Q: What is the target?

A: It is 5-formyltetrahydrofolate cyclo-ligase from Oxalobacteraceae, or possibly one domain of it.

Q: Here is the target sequence: MQNKTELRKTLLASRNAITDEQRQLWDKQLVEKIMAWWTIKRLHTIGVYWPMRGEPDLNAAYATLAELGVQLALPVVVRDNAPLKFCAWTPGDPVIKDRYGAAVPADQHTELQPQALIIPCVGFNTQRFRLGYGGGFYDRTLASVPRPHTIGVAYAHAETVFSADPYDIALDMVMTPSMTLAQDHA

The starting binder is this nanobody: QVQLVESGGGLVQAGGSLRLSCAASGFTLGMSIVHWYRQAPGKEREWVAAITIGVNFKHYADSVKGRFTISRDNAKNTVYLQMNSLKPEDTAVYYCNVVKLRRFLPNLEYWGQGTQVTVSA

Computed backbone of the complex, before any changes:
């Protein structure tokens, strides 16, 4: 069993080494995949993430979805060990940094209940379990019902082998620029 | 009265081309997702292509990529499906579906009656 702390460190180093040219190509491919998914699902409220730490930059998808009338929301930490809340955000709205360094909407008056979440992954495995930054905020969020539809996003390097913890929740879908993993029937 | 009318179907030999039209009346396409679906006899309906009007995003089923092109004529309130290099497997009734997007209200969904495409060997 790989130590997950060491695995995260390795995957983050690999992600940080990706060139700007490669990121532009892969981000464009992921944006196209998110848009294709949306044309089929037609959801009107989606939780997204602010790209940081070398995460895939999906802002072109956010701008397009908002132009089409989709309500977007960014995750906000309420307190340690609690589920995330999702506050309305439109591209161009002001953001501030919270105490964890994450960008959150400056105006947090409107909480939304997303129909789907787009979730950045440090790593993922073939069973669609997510390796995140270690804080467990998404896992706690997904433990509640009703559960939104979940799409993990990552670059291809992030596919790896690890065992999920007993209470981890498999994502419904994981997208990389070249591949999509989706839940299968048994 | 709101209508979607498909046209341009017919009989064509394998390798040939057809252009289908989906004309909207009674509403402006505006911000809409326009889908083409097809259904062969005895088979389930299958998604073919989509265009998201307003942002000009286009997406195709793997079975038709490189052969089919979806487009819009802004002046005619019409979406087209250009079908090239047709195969007998493309034989089906083709349906136009419009999902009209509305900010803060449920989307509206409309279907056409379909147009037959028959591709002979």
């Amino acid at each position: 069993m790989q130590n997950k702390t060491e695995l995260r460190k390795t995957l983050l180093a690999s992600r940080n080494a990706i060139t700007d040219e490669q990121r532009q190509l892969w981000d464009k491919q992921l944006v196209e995949k998110i848009m294709a998914w949306w044309t089929i699902k037609r959801l009107h409220t989606i939780g997204v993430y602010w790209p940081m730490r070398g995460e895939p930059d999906l802002n072109a998808a956010y701008a397009t979805l908002a132009e089409l009338g989709v309500q977007l929301a960014l995750p906000v930490v309420v307190r340690d060990n609690a589920p995330l809340k999702f506050c309305a955000w439109t591209p161009g709205d002001p953001v501030i940094k919270d105490r964890y360094g994450a960008a959150v909407p400056a105006d947090q008056h409107t909480e939304l209940q997303p129909q789907a979440l787009i979730i950045p992954c440090v790593g993922f495995n073939t069973q669609r379990f997510r390796l995140g930054y270690g804080g467990g905020f998404y896992d706690r969020t997904l433990a509640s019902v009703p559960r939104p539809h979940t799409i993990g996003v990552a670059y291809a390097h992030a596919e790896t082998v690890f065992s999920a913890d007993p209470y981890d929740i498999a994502l419904d879908m994981v997208m990389t620029p070249s591949m999509t993993l989706a839940q299968d029937h048994a | 009265q709101v209508q979607l009318v498909e046209s341009g179907g017919g009989l064509v030999q394998a390798g040939g081309s057809l252009r289908l039209s989906c004309a909207a009346s009674g509403f402006t396409l505006g911000m809409s997702i326009v889908h083409w679906y097809r259904q062969a006899p005895g088979k389930e309906r299958e998604w073919v292509a989509a265009i998201t009007i307003g942002v000009n995003f286009k997406h195709y089923a793997d079975s038709v990529k490189g052969r089919f092109t979806i487009s819009r004529d802004n002046a005619k309130n019409t979406v087209y499906l250009q079908m090239n290099s047709l195969k007998p497997e493309d034989t089906a009734v083709y349906y136009c579906n419009v999902v009209k997007l509305r900010r803060f209200l449920p989307n509206l969904e409309y279907w056409g009656q379909g147009t037959q495409v028959t591709v002979s060997a």

Which site does it face, and how are mutations judged?

A: The site is mostly helical, spanning target E32, M35, A36, W38, T39, I40, T64, E67 and L68, with R42 and G69 in loops and Q71 on a strand. Numbering is sequential along each chain, not by an antibody scheme. All structures and outcomes come from a model that predicts and scores the interface, with nothing measured experimentally. Each variant is compared with the template, the best design so far.

Q: What does M31F in the nanobody's CDR1 do?

A: Predicted affinity stays about the same, so M31 remains. Methionine and phenylalanine both rest against target L68, and the ring finds no new partner.

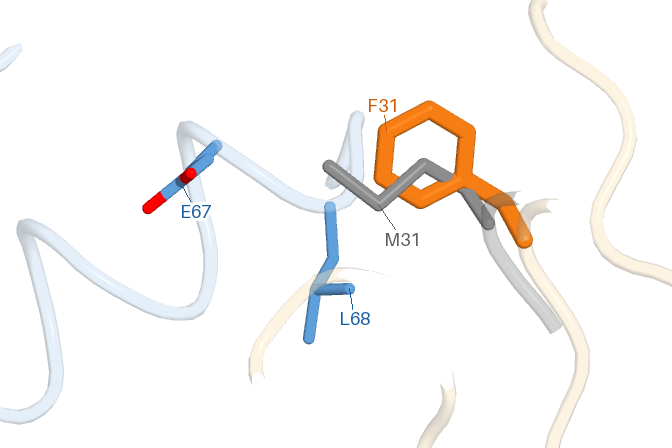
M31F beside target E67 and L68, with the old side chain gray, the new one orange and target residues blue. The close-ups each come from a single predicted structure, whose polar contacts are dashed; the text goes by what most predictions agree on, which may be fewer bonds.

Q: And F57S, in CDR2?

A: It is a far poorer predicted binder. F57 lies across target E32, M35, A36 and T39, whereas the serine variant cannot be placed with confidence. A small polar group probably cannot replace the ring's broad cover of that helix.

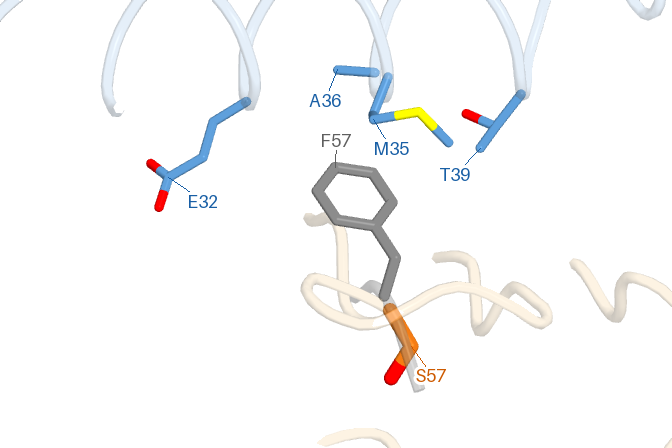
F57S laid onto the template's pose, with target E32, M35, A36 and T39.

Q: How does I33L in CDR1 fare?

A: It underperforms badly in silico. I33 nestles against target W38, T39 and R42, and leucine yields no reliable pose. The two are equal in size and both hydrophobic, so the position of the branch seems to matter.

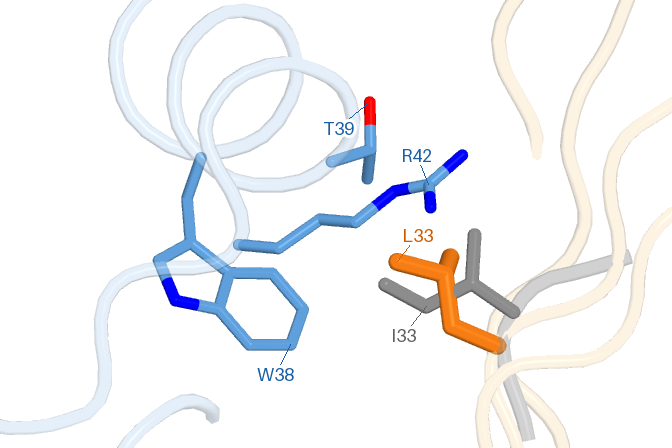
I33L with target W38, T39 and R42.

Q: What about I53Q, in CDR2?

A: Predicted affinity falls. Either side chain only grazes target L68, and binder N107 even gains a hydrogen bond to the backbone of target R42. The contacts do not explain the loss.

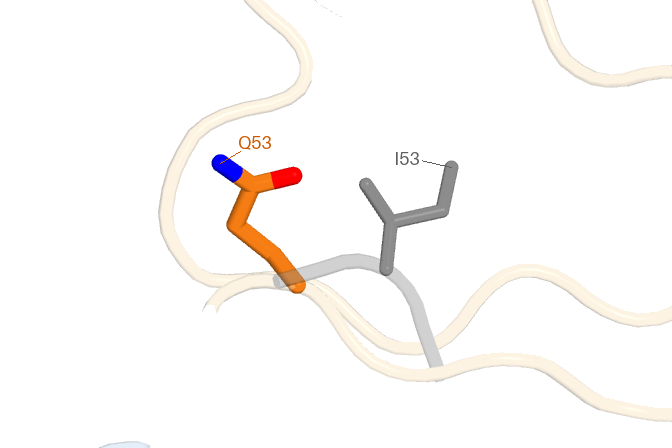
I53Q, with no target residue near enough to draw.

Q: And V55R, in the same loop?

A: That comes out far behind in the prediction. V55 sits against target T64, E67 and L68, but with arginine the model finds no dependable pose. Its length may be hard to accommodate here, despite the opposite charge on E67.

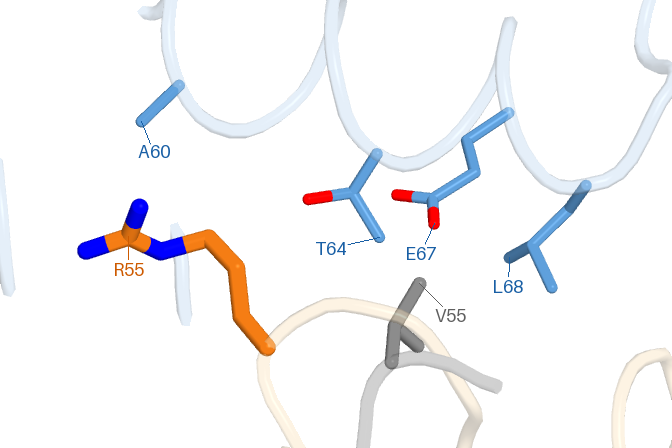
V55R with target A60, T64, E67 and L68.

Q: What happens with G54K, next door?

A: Predicted affinity rises sharply, and this variant becomes the template. Glycine hardly reaches target E67, while lysine lies against it. The added surface and a positive charge near the glutamate plausibly help, though no salt bridge appears.

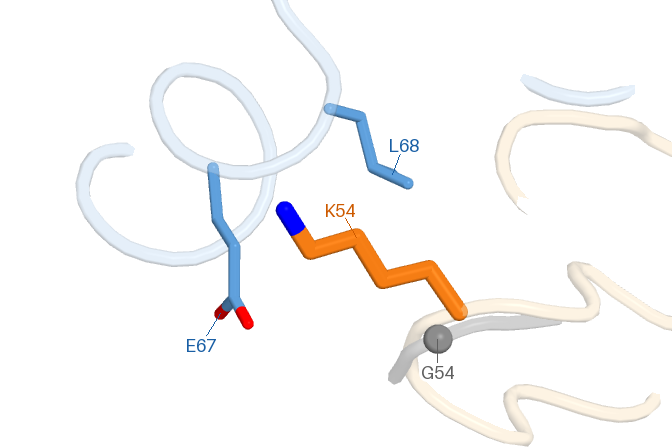
G54K with target E67 and L68.

Q: With K54 in place, what does I33W do?

A: It is far inferior by the score. Isoleucine contacts target W38 and T39; tryptophan instead meets target A63 and hydrogen-bonds to T64, with the nanobody docked differently. The indole is presumably too bulky for the original arrangement.

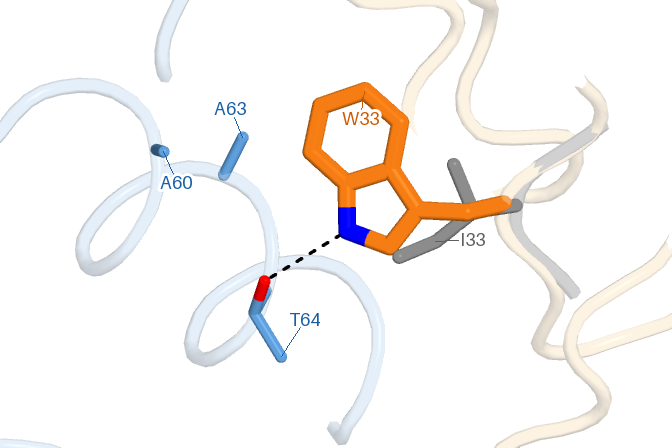
I33W with target A60, A63 and T64, the old binder laid onto the new pose.

Q: How about T52V, in CDR2?

A: It outperforms the template in silico, making T52V/G54K the new template. Threonine only brushes target W38 and T39, whereas valine settles against both and L68. Binder K54 also reaches target L68, while binder F57 loses target T39. Swapping a hydroxyl for a methyl at similar size likely suits this largely nonpolar patch.

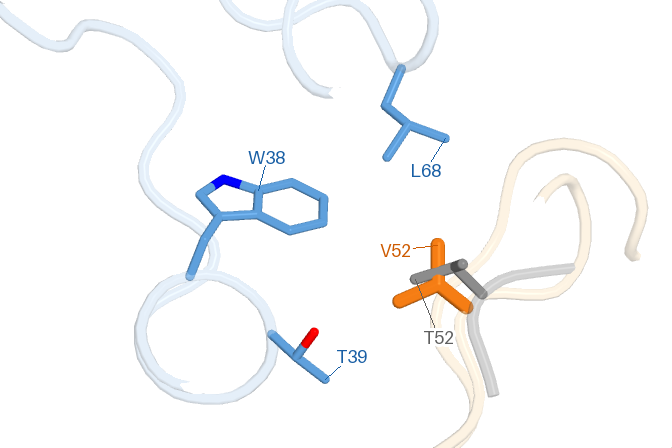
T52V with target W38, T39 and L68.

Q: What does M31F do on this template?

A: It again comes out level in the prediction and is not kept. Both residues touch target L68, which suggests that either hydrophobic side chain serves.

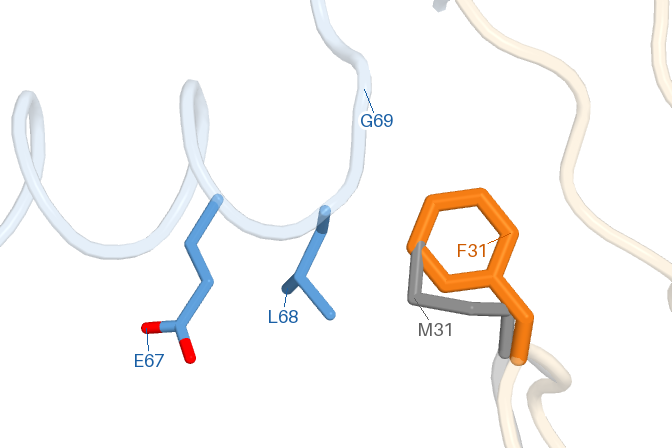
M31F with target E67, L68 and G69.

Q: And F104Y, in CDR3?

A: The score hardly moves, and F104 stays. Either ring leans on target Q71, and the added hydroxyl picks up no hydrogen bond across the interface.

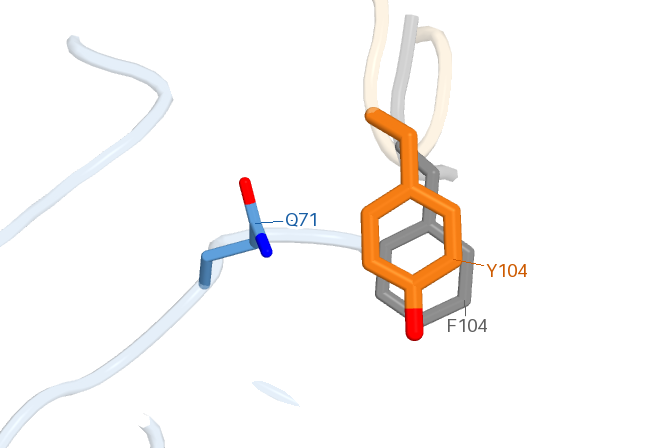
F104Y with target Q71.

Q: What about N97D, at the start of CDR3?

A: Predicted affinity is essentially unchanged, so the template stands. Aspartate turns a marginal contact with target R42 into a salt bridge, and binder H35 gains hydrogen bonds to R42 and the target's T39 backbone. The cost of stripping water from the charges may cancel the benefit.

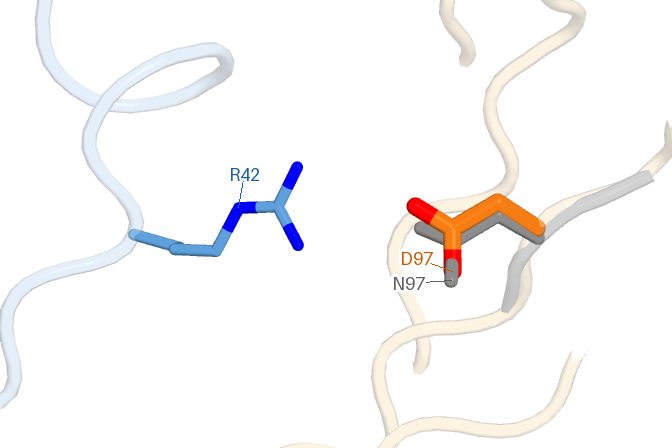
N97D with target R42.

Q: How does V55I in CDR2 compare?

A: It is a comparable predicted binder and is not adopted. Valine contacts target T64 and L68, while isoleucine keeps only T64. Binder H35 gains contact with target R42 and hydrogen bonds to it and the T39 backbone. One extra carbon seems tolerable here.

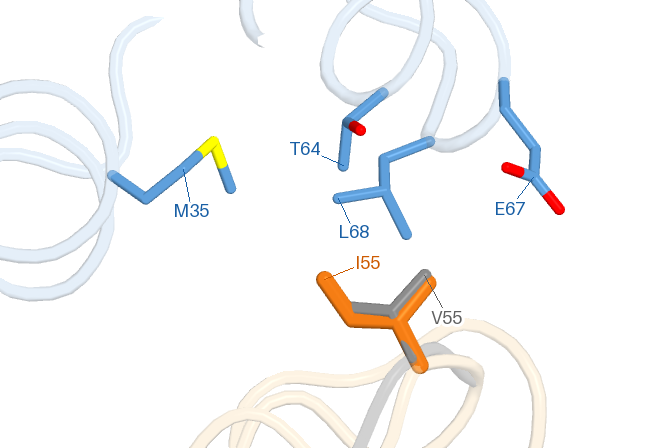
V55I with target M35, T64, E67 and L68.

Q: And K54R?

A: It roughly ties in silico, so lysine remains. Arginine keeps the contacts with target E67 and L68 and adds a salt bridge to E67, while binder H35 hydrogen-bonds to the target's T39 backbone. Either long, positive side chain appears sufficient.

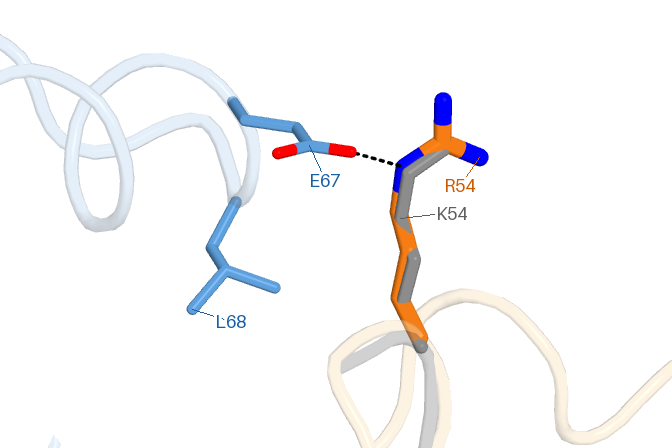
K54R with target E67 and L68.

Q: What does V55E do?

A: It comes out behind in the prediction. Glutamate still touches target T64 and L68 but brings its negative charge close to E67, so repulsion is a likely cause. Binder K54 loses target E67 and binder V52 loses target W38, although binder H35 gains hydrogen bonds to target R42 and the T39 backbone.

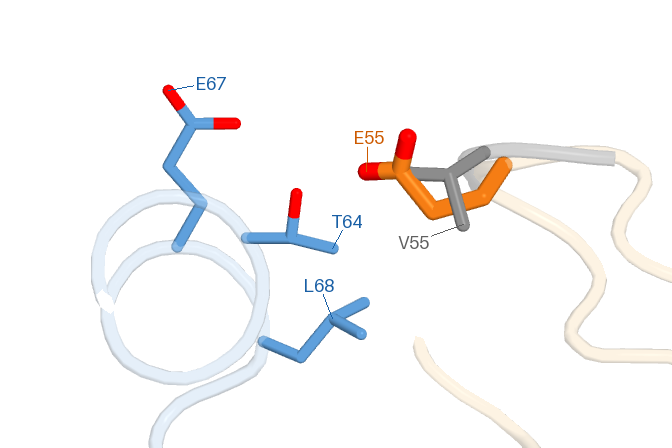
V55E with target T64, E67 and L68.

Q: What about F57W?

A: This is a poorer predicted binder. Tryptophan extends the ring's contacts from target M35 and A36 to E32 and T39 as well. However, binder V52 loses target W38 and T39, and framework W47 loses target I40. The larger ring may lift its neighbours away, outweighing new contacts from binder H35 and V55.

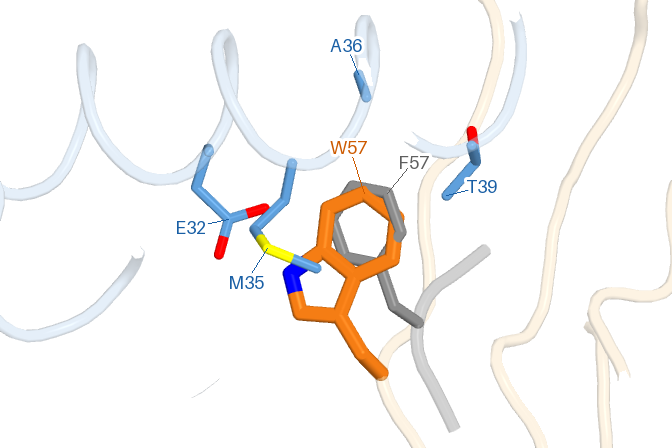
F57W with target E32, M35, A36 and T39.

Q: How does L101Y in CDR3 fare?

A: Predicted affinity falls steeply. Both side chains lie against target W38 and L68. Binder H59 loses target I40, while binder H35, K54 and F57 gain contacts. These shifts do not readily explain so large a drop, though tyrosine may be too bulky or polar for the spot.

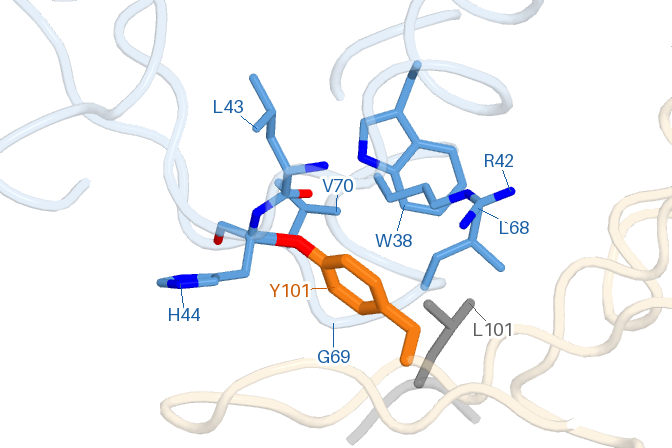
L101Y with target W38, R42, L43, H44, L68, G69 and V70.

Q: And A50S, in CDR2?

A: It is inferior by the score. Alanine skims target T39, and serine skims both T39 and I40. Binder H35 and F57 gain contacts, but binder V52 loses target W38 and binder H59 loses target I40. The hydroxyl perhaps unsettles the nonpolar packing nearby.

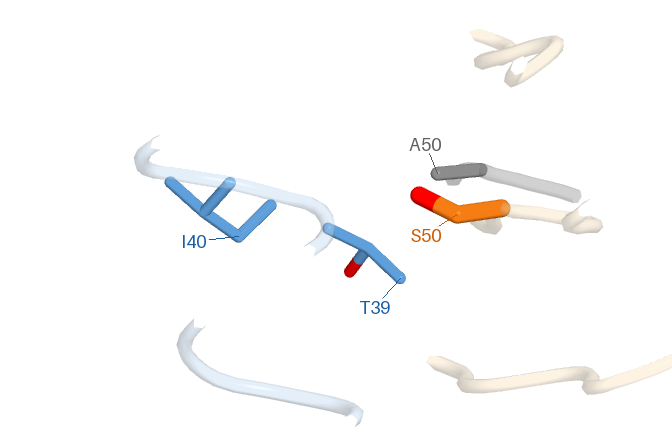
A50S with target T39 and I40.

Q: What happens with V52M?

A: It underperforms by a wide margin in silico. Methionine keeps target W38 and T39 but trades L68 for M35. Binder I33 gains target R42, yet binder H59 and F104 lose target I40 and Q71 respectively, and binder N107 loses its hydrogen bond to the R42 backbone. The longer side chain seems to disturb the fit well beyond its own position.

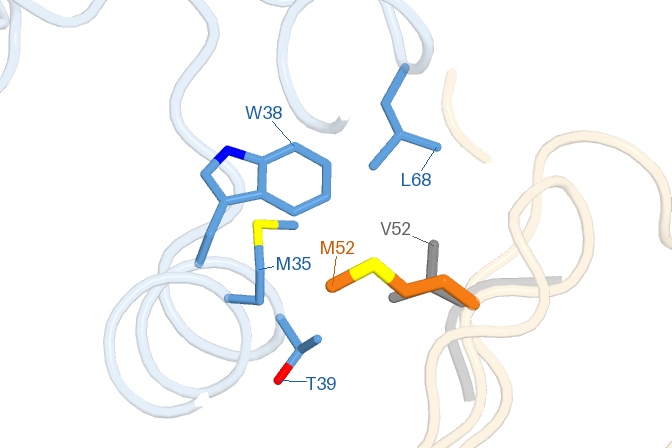
V52M with target M35, W38, T39 and L68.

Q: Which design is best overall?

A: T52V/G54K, a far better predicted binder than the start, with a confidently modelled interface. Its sequence is: QVQLVESGGGLVQAGGSLRLSCAASGFTLGMSIVHWYRQAPGKEREWVAAIVIKVNFKHYADSVKGRFTISRDNAKNTVYLQMNSLKPEDTAVYYCNVVKLRRFLPNLEYWGQGTQVTVSA

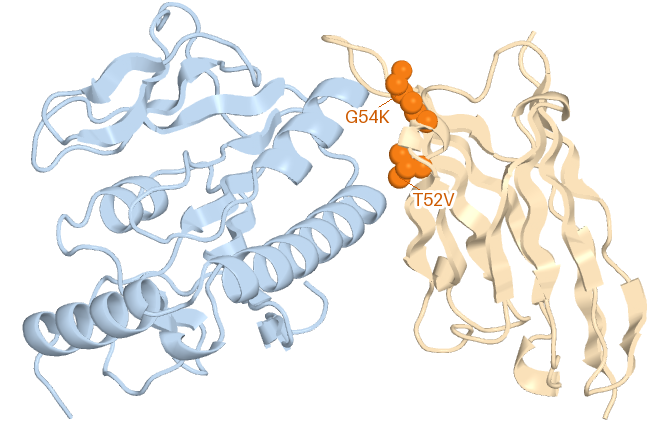
The whole final complex, with the target pale blue, the binder pale orange and the T52V/G54K side chains as orange spheres.

Q: What does this target want from a binder?

A: The predictions favor closely fitted hydrophobic side chains around target W38, T39 and L68, namely binder I33, V52 and L101. They also favor valine or isoleucine at binder position 55 against target T64, phenylalanine at 57 over target M35 and A36, and lysine or arginine at 54 beside target E67.

Around that core, binder W47 and H59 cover target I40, while target R42 takes a salt bridge from binder E109 and hydrogen bonds from binder Y37 and N107, though no variant tests those positions. Binder positions 31 and 104 tolerate the conservative swaps tried.

The predictions disfavor altered branching at binder position 33, much larger side chains at 33, 52, 57 or 101, either charge at 55, serine at 50 or 57, and glutamine at 53. Added salt bridges bring no clear predicted gain, so shape appears to count for more than extra polar bonds.